Designing an antibody Fv against Cryptosporidium SRP19

The site on the putative signal recognition particle 19 protein (SRP19) of Cryptosporidium posed a mixed chemical problem. Acidic loops lay beside exposed hydrophobic side chains and basic helical residues, so a binder had to cover nonpolar surface while accommodating charges of both signs. All structures and binding outcomes described here were computed by prediction rather than measured.

Target sequence: MVTPLSSDDTDVSRWKVIYPAYIDKNKTISKGRLISTRHCIECPNVAEMAEICVQLGIPYKIECKRYPRDFMVLGRLRYKLFNKDGDAFNDEILTKKMLLIHMGQNIPKLKSRLSQINSSSSSSSSSSTGKGTGVAGKCKNKHKKK

Starting Fv: VH: QVQLQESGPGLVKPSETLSLTCTVSGGSVSRGGGSWGWIRQPPGKGLEWIGSIFSRGLTSYNPSLKSRVTISVDTSKNQFSLKMNSMTAADTAVYYCARSILLRLKERGGSVVYAVAYWGQGTLVTVSS VL: QSALTQPPSVSGAPGQRVAISCTGSSALIGDDSLVHWYQQLPRTAPKLLIYGNDLRPSGVPDRFSGSQSGTSASLVITGLQPEDEADYFCQSWEEDTLLIVFGTGTKVTVL

Predicted starting complex, target first:
Amino acid sequence: MVTPLSSDDTDVSRWKVIYPAYIDKNKTISKGRLISTRHCIECPNVAEMAEICVQLGIPYKIECKRYPRDFMVLGRLRYKLFNKDGDAFNDEILTKKMLLIHMGQNIPKLKSRLSQINSSSSSSSSSSTGKGTGVAGKCKNKHKKK
Amino acid sequence: QVQLQESGPGLVKPSETLSLTCTVSGGSVSRGGGSWGWIRQPPGKGLEWIGSIFSRGLTSYNPSLKSRVTISVDTSKNQFSLKMNSMTAADTAVYYCARSILLRLKERGGSVVYAVAYWGQGTLVTVSS
Amino acid sequence: QSALTQPPSVSGAPGQRVAISCTGSSALIGDDSLVHWYQQLPRTAPKLLIYGNDLRPSGVPDRFSGSQSGTSASLVITGLQPEDEADYFCQSWEEDTLLIVFGTGTKVTVL
């Protein structure tokens, strides 16, 4: 996992926190979704969210904690939008929701995400009977089958 | 300081694609801190936001137009553009390119301004046989 | 399908005060949601008149002022002048979607 942008005396525990549930299309607001489903995605995870932070220049730290409102959601991401002088790290990302929307639109474009889609599609279409594909893996905090 | 100028055809036939270009001067189209966008106004009517593009390629489109609209940037020419498919007579309007600015107001609890700060002069696009 | 509603027209004599309302949902107008105003003179592009509810860009006369309370914002013109005859639009945005939303527009007529 990628380390924080700076390892100096800044206390990462005071950074803001976001969870994958915040952008998960399959979560209700009561389960923690924070933005419109039109900007949400299937099965987001902290590694993908971190990749977007790298692309945006946003400092982050991944933490291995379960989401309080939904125990099936694993991991959270700490981040900062502003440096000590109050200057934005990315002047187009000024709120938590803006960061979340950028993640929702750009995670589907990640190479890892496209590889997963191709692999899942190939698996479900090639070896099963025409009707047996209904048991393809559901959206979970789990990886692809071994 | 930033100036915007629309260019493109003033007449488009029904079902064809509108293609407009906005040339940016007094600044770079790669500049962050806002978005580049298109707004239209049918004659005698109000303003309708079409869509916007941010410096890293994030797009946002009016849901009623989303299926027919693409906004893109050409950094080598310092331009951004609008393509709108399947034009009809209802799409006859003045089309403005625009620069919207993001600003965080610390005195307002960090509330964010997202406002259209710079407008082009507008170009009339008529959809007619 | 968020909307910002304005009266279609308001009028006043020179020197008078006119007010233009802009109403919408709490997502568009509220404590964390700022409203901006544009003046569109006849046959010209709109120009930013007020931003952040009440801030004036350089060059905008102080007879133009704005305010916000609840789910309503207001643009006030004091000392109304003939050149203020124009269309006025409010604007906000939906943060959850990054949609820019314009008001329905108000024609100000100077009598």

Numbering is sequential along each chain. Binder residues are marked VH or VL, and all others belong to the target. At the start, VH CDR-H1 and CDR-H2 hydrogen-bonded to target D91 and E92, CDR-H3 covered F82, L94 and M98, and VL CDR-L3 met T95 and K97. Each variant was made from, and compared with, the best design so far, called the template.

1. VH G33->P with VH F54->L gave a large predicted loss. The backbone of VH G33 had hydrogen-bonded to target D91, and VH F54 had rested against E92. Proline restricts the backbone and leucine lacks a flat ring, so either could have disturbed this region, but the variant could not be placed reliably on the target.

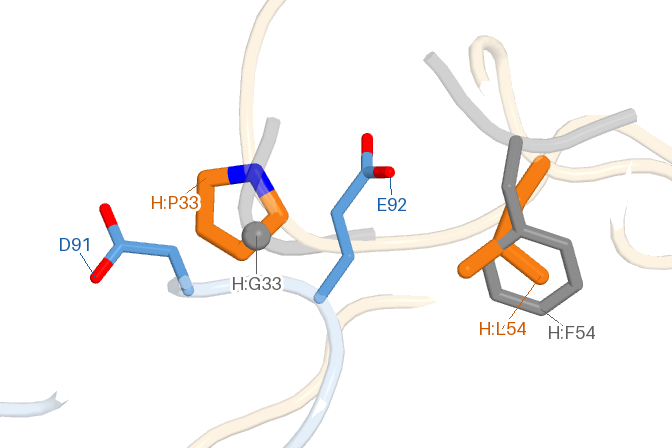
VH G33->P and VH F54->L are shown near target D91 and E92, with old side chains gray, new ones orange and target residues blue. Throughout, dashed lines are the polar contacts of just the one model drawn; some don't hold up in repeat predictions, and the text doesn't count them.

2. With VH L102->Y and VH R104->K, computed binding went down sharply. These CDR-H3 positions had touched target E92 and M98, and F82, respectively. Tyrosine may have been too bulky for the leucine's place, although no dependable complex emerged to show which substitution mattered.

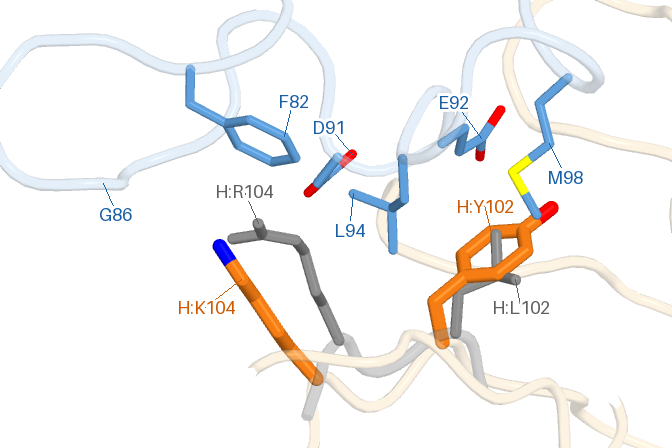
VH L102->Y and VH R104->K are overlaid on the template's pose near target F82, E92 and M98.

3. VH F54->K alone was predicted to be very damaging. A lysine beside target E92 might have offered a salt bridge, yet the binding mode became uncertain. The position probably needed the phenylalanine's packing more than a complementary charge.

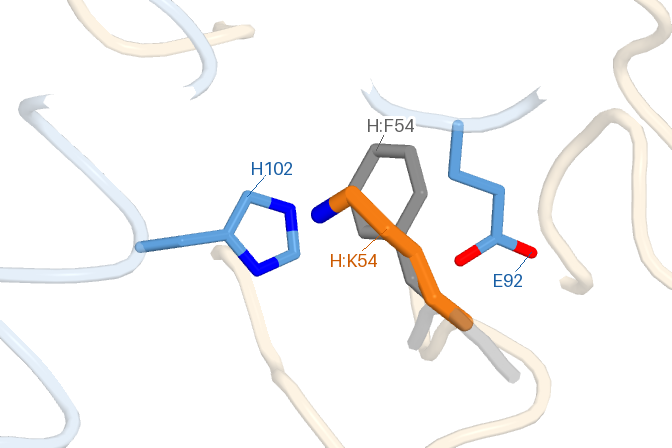
VH F54->K is overlaid on the template's pose beside target E92 and H102.

4. VH G32->S and VL T97->D produced a predicted gain, and this variant became the template. Both old residues had only grazed the target. VH S32 now hydrogen-bonded to D91 and lay against E92, while VL D97 contacted S36, formed a salt bridge with R38 and hydrogen-bonded to H39. A hydroxyl suited the acidic loop and a carboxylate the basic patch, so either may have contributed.

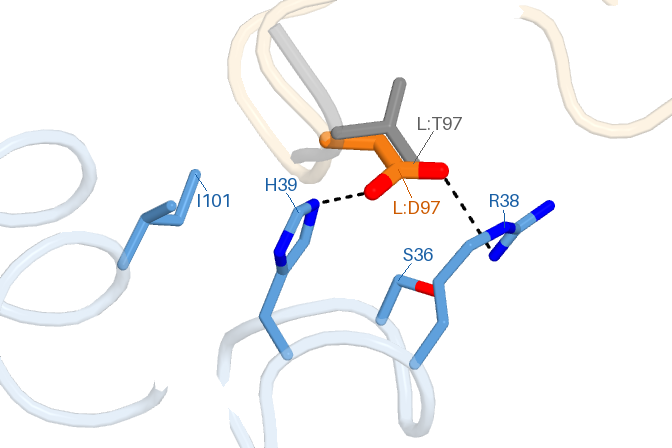
VL T97->D is shown with target S36, R38, H39 and I101.

5. The variant carrying VH S32->D, VH G33->R and VH L103->I was predicted to bind more weakly. The aspartate lost the serine's hydrogen bond to target D91 and brought negative charge to an acidic loop. The arginine leaned on D91, but the glycine's backbone hydrogen bonds to D91 and E92 disappeared. VH position 103 only brushed L94 in either form, making the CDR-H1 substitutions the likelier causes.

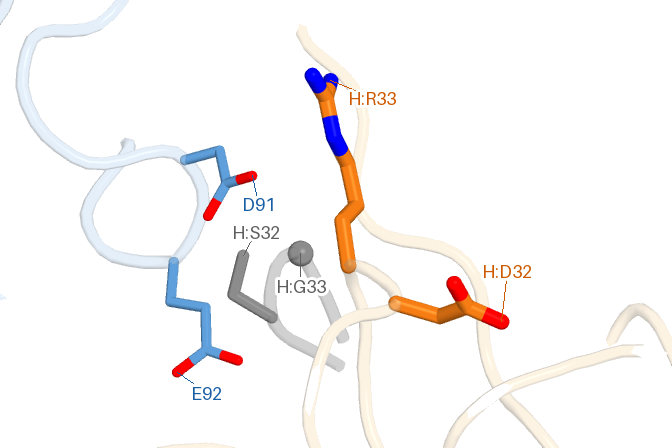
VH G33->R and VH S32->D are shown beside target D91 and E92.

6. VH R104->W was predicted to be harmful. Tryptophan kept the contact with target F82 and also lay against G86 and L94, but gave up the arginine's hydrogen bond to the G86 backbone. Packing of VL D96 on K97 and VL L98 on M98 was lost too, suggesting that the large ring shifted the Fv.

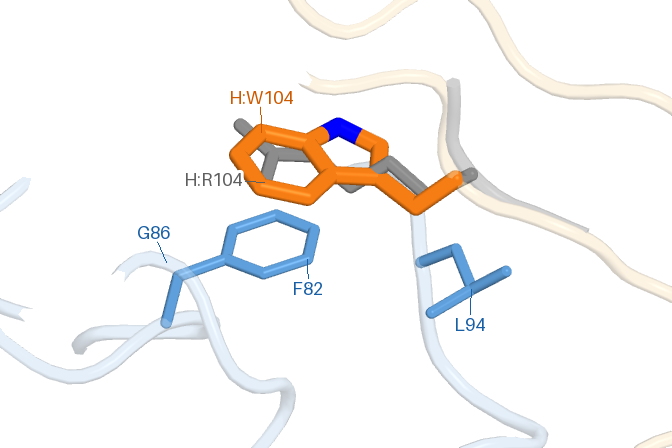
VH R104->W is shown with target F82, G86 and L94.

7. Combining VH G33->Y, VL E95->Q and VL D97->N brought a large predicted loss. Tyrosine touched target D91 without the glycine's backbone hydrogen bonds. VL Q95 lost the hydrogen bond to T95, and VL N97 traded the R38 salt bridge and H39 hydrogen bonds for a hydrogen bond to S36. Neutralizing CDR-L3 opposite a basic surface plausibly added to the disruption in CDR-H1.

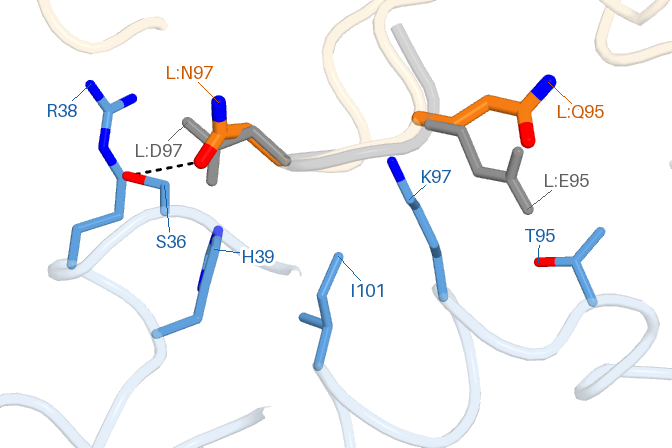
VL D97->N and VL E95->Q are shown with target S36, R38, H39, T95 and K97.

8. After VH F54->W and VL D97->L, computed binding went down. Tryptophan rested on target E92 as phenylalanine had, whereas leucine touched only S36 and could not replace the aspartate's polar bonds to R38 and H39. The contacts pointed toward the VL substitution, though it was not tested alone.

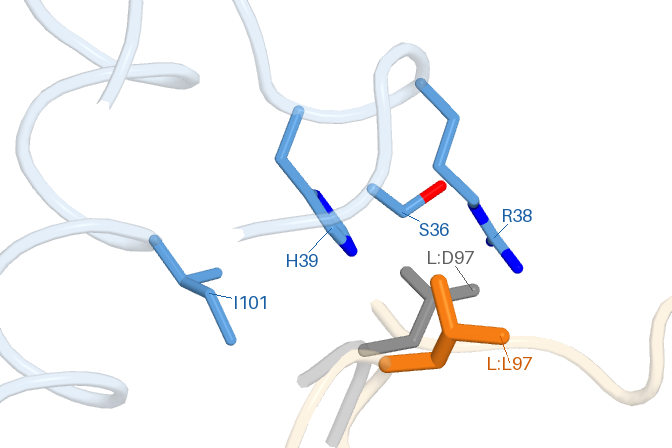
VL D97->L is shown near target S36, R38 and H39.

9. Together, VH L58->M, VH T59->Y and VH R104->L were predicted to be advantageous, and all were carried into a new template. The flexible methionine left target Q105, kept I101 and H102, and reached the nonpolar I93 and M98. Tyrosine lay against Q105 while preserving the backbone hydrogen bond to it. Leucine held F82 without bonding to G86, so that bond appeared dispensable. Better nonpolar coverage was a plausible explanation for the combined effect.

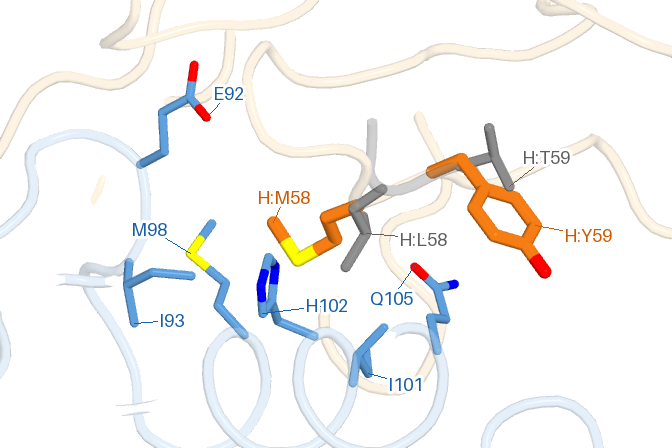
VH L58->M and VH T59->Y are shown with target I93, M98, I101, H102 and Q105.

10. VH F54->L, VH Y59->D and VL D97->N made a variant predicted to bind far more weakly. It lacked the rings that had met target E92 and Q105, and the charge that had paired with R38. With no trustworthy arrangement of the complex, the new contacts could not be read.

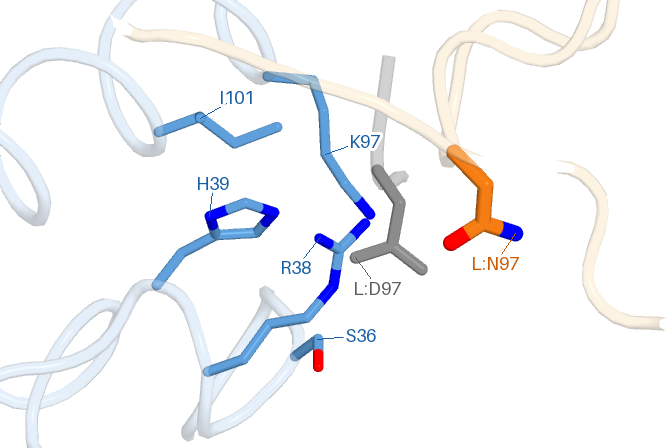
VL D97->N is shown near target S36, R38 and H39.

11. VH S32->N, VH M58->L and VH Y61->Q were predicted to be tolerated, with little change, and the template was kept. Asparagine still touched target E92 but lost the D91 hydrogen bond, and leucine retained the methionine's partners except I93. VH Y61 had scarcely reached R38, and glutamine made no lasting contact. Neither the serine's hydrogen bond nor the I93 contact therefore seemed essential.

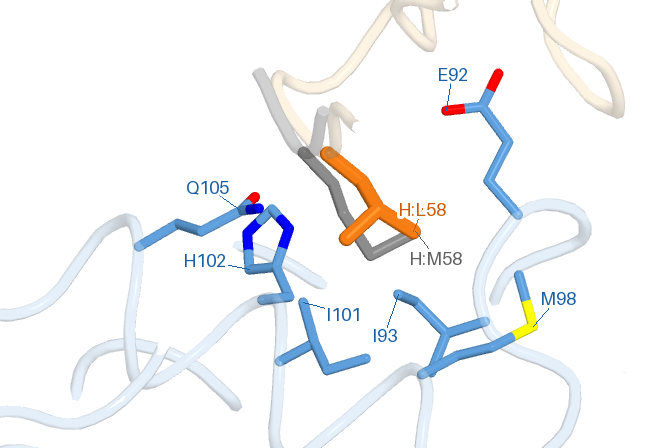
VH M58->L is shown with target I93, M98, I101 and H102.

12. VH G34->D by itself was predicted to be severely harmful. The glycine had sat just within reach of target E92, and the variant had no well-defined placement. Charge repulsion, crowding or lost backbone freedom could each have been responsible.

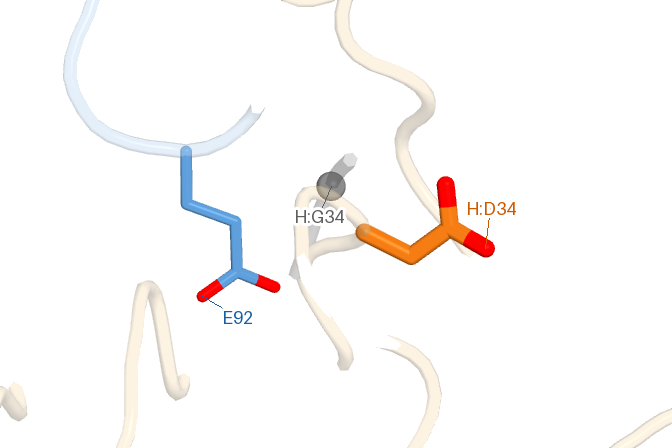
VH G34->D is overlaid on the template's pose beside target E92.

13. With VH R56->Y alone, computed binding went up, and the variant became the template. Arginine had hydrogen-bonded to the backbone of target Q55. Tyrosine instead settled against L56, N90 and E92, its backbone bonded to E92 and H102, and the neighboring VH G57 backbone bonded to N106. The ring apparently seated CDR-H2 better, outweighing some packing lost by VH M58 and VL W93.

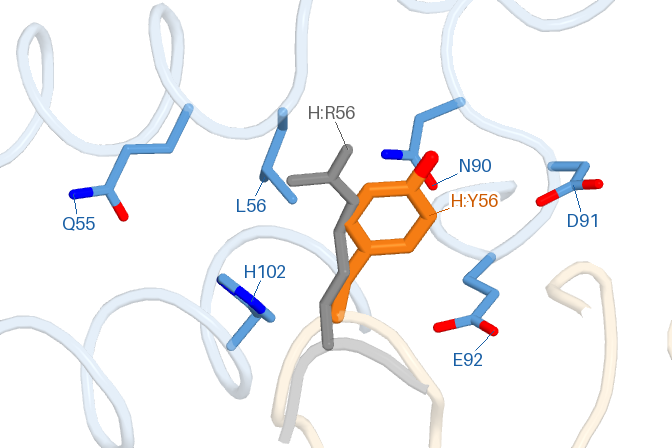
VH R56->Y is shown with target Q55, L56, N90, E92 and H102.

14. VH S32->G paired with VL L98->M led to a large predicted loss. Glycine gave up both the hydrogen bond to target D91 and close contact with E92, while methionine met target M98 in place of I101. The VH G57 bond to N106 also vanished. Since asparagine at VH position 32 had been tolerated, losing the E92 packing or altering CDR-L3 probably mattered more than the D91 bond.

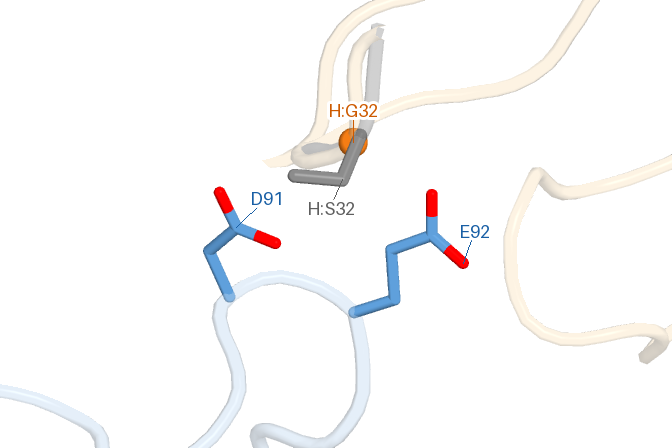
VH S32->G is shown beside target D91 and E92.

Variant 13 was the best design overall and was predicted to bind far more tightly than the start. It carried G32->S, R56->Y, L58->M, T59->Y and R104->L in VH, and T97->D in VL.

Final Fv: VH: QVQLQESGPGLVKPSETLSLTCTVSGGSVSRSGGSWGWIRQPPGKGLEWIGSIFSYGMYSYNPSLKSRVTISVDTSKNQFSLKMNSMTAADTAVYYCARSILLLLKERGGSVVYAVAYWGQGTLVTVSS VL: QSALTQPPSVSGAPGQRVAISCTGSSALIGDDSLVHWYQQLPRTAPKLLIYGNDLRPSGVPDRFSGSQSGTSASLVITGLQPEDEADYFCQSWEEDDLLIVFGTGTKVTVL

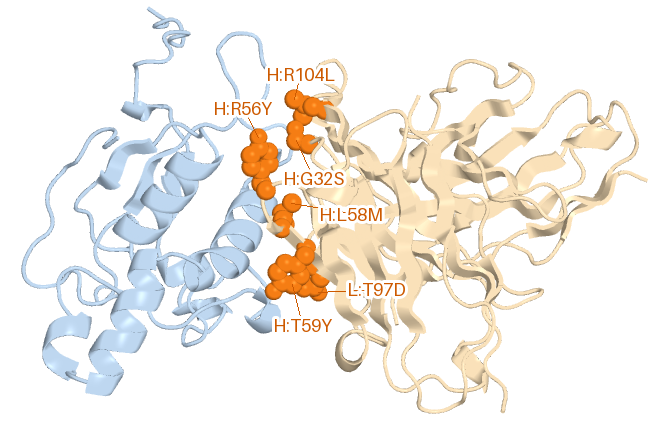
The final complex is shown with the target pale blue, the binder pale orange and side chains that differ from the start as orange spheres.

Around target D91 and E92, the predictions favored hydrogen bonds and close packing over added charge. That meant a small, neutral polar residue at VH 32, glycines at VH 33 and 34, phenylalanine at VH 54 and tyrosine at VH 56. Along the helix bearing target M98, H102 and Q105, they favored methionine or leucine at VH 58 with tyrosine at VH 59. In CDR-H3, leucines at VH 102 and 104 suited target M98 and F82, while acidic residues at VL 95 to 97 matched target K97 and R38.

The predictions argued most directly against lysine at VH 54, aspartate at VH 34 and tryptophan at VH 104, each tested alone. Replacing VH G33 or removing the charge of VL D97 also always accompanied a predicted loss, although those changes were seen only in combination with others.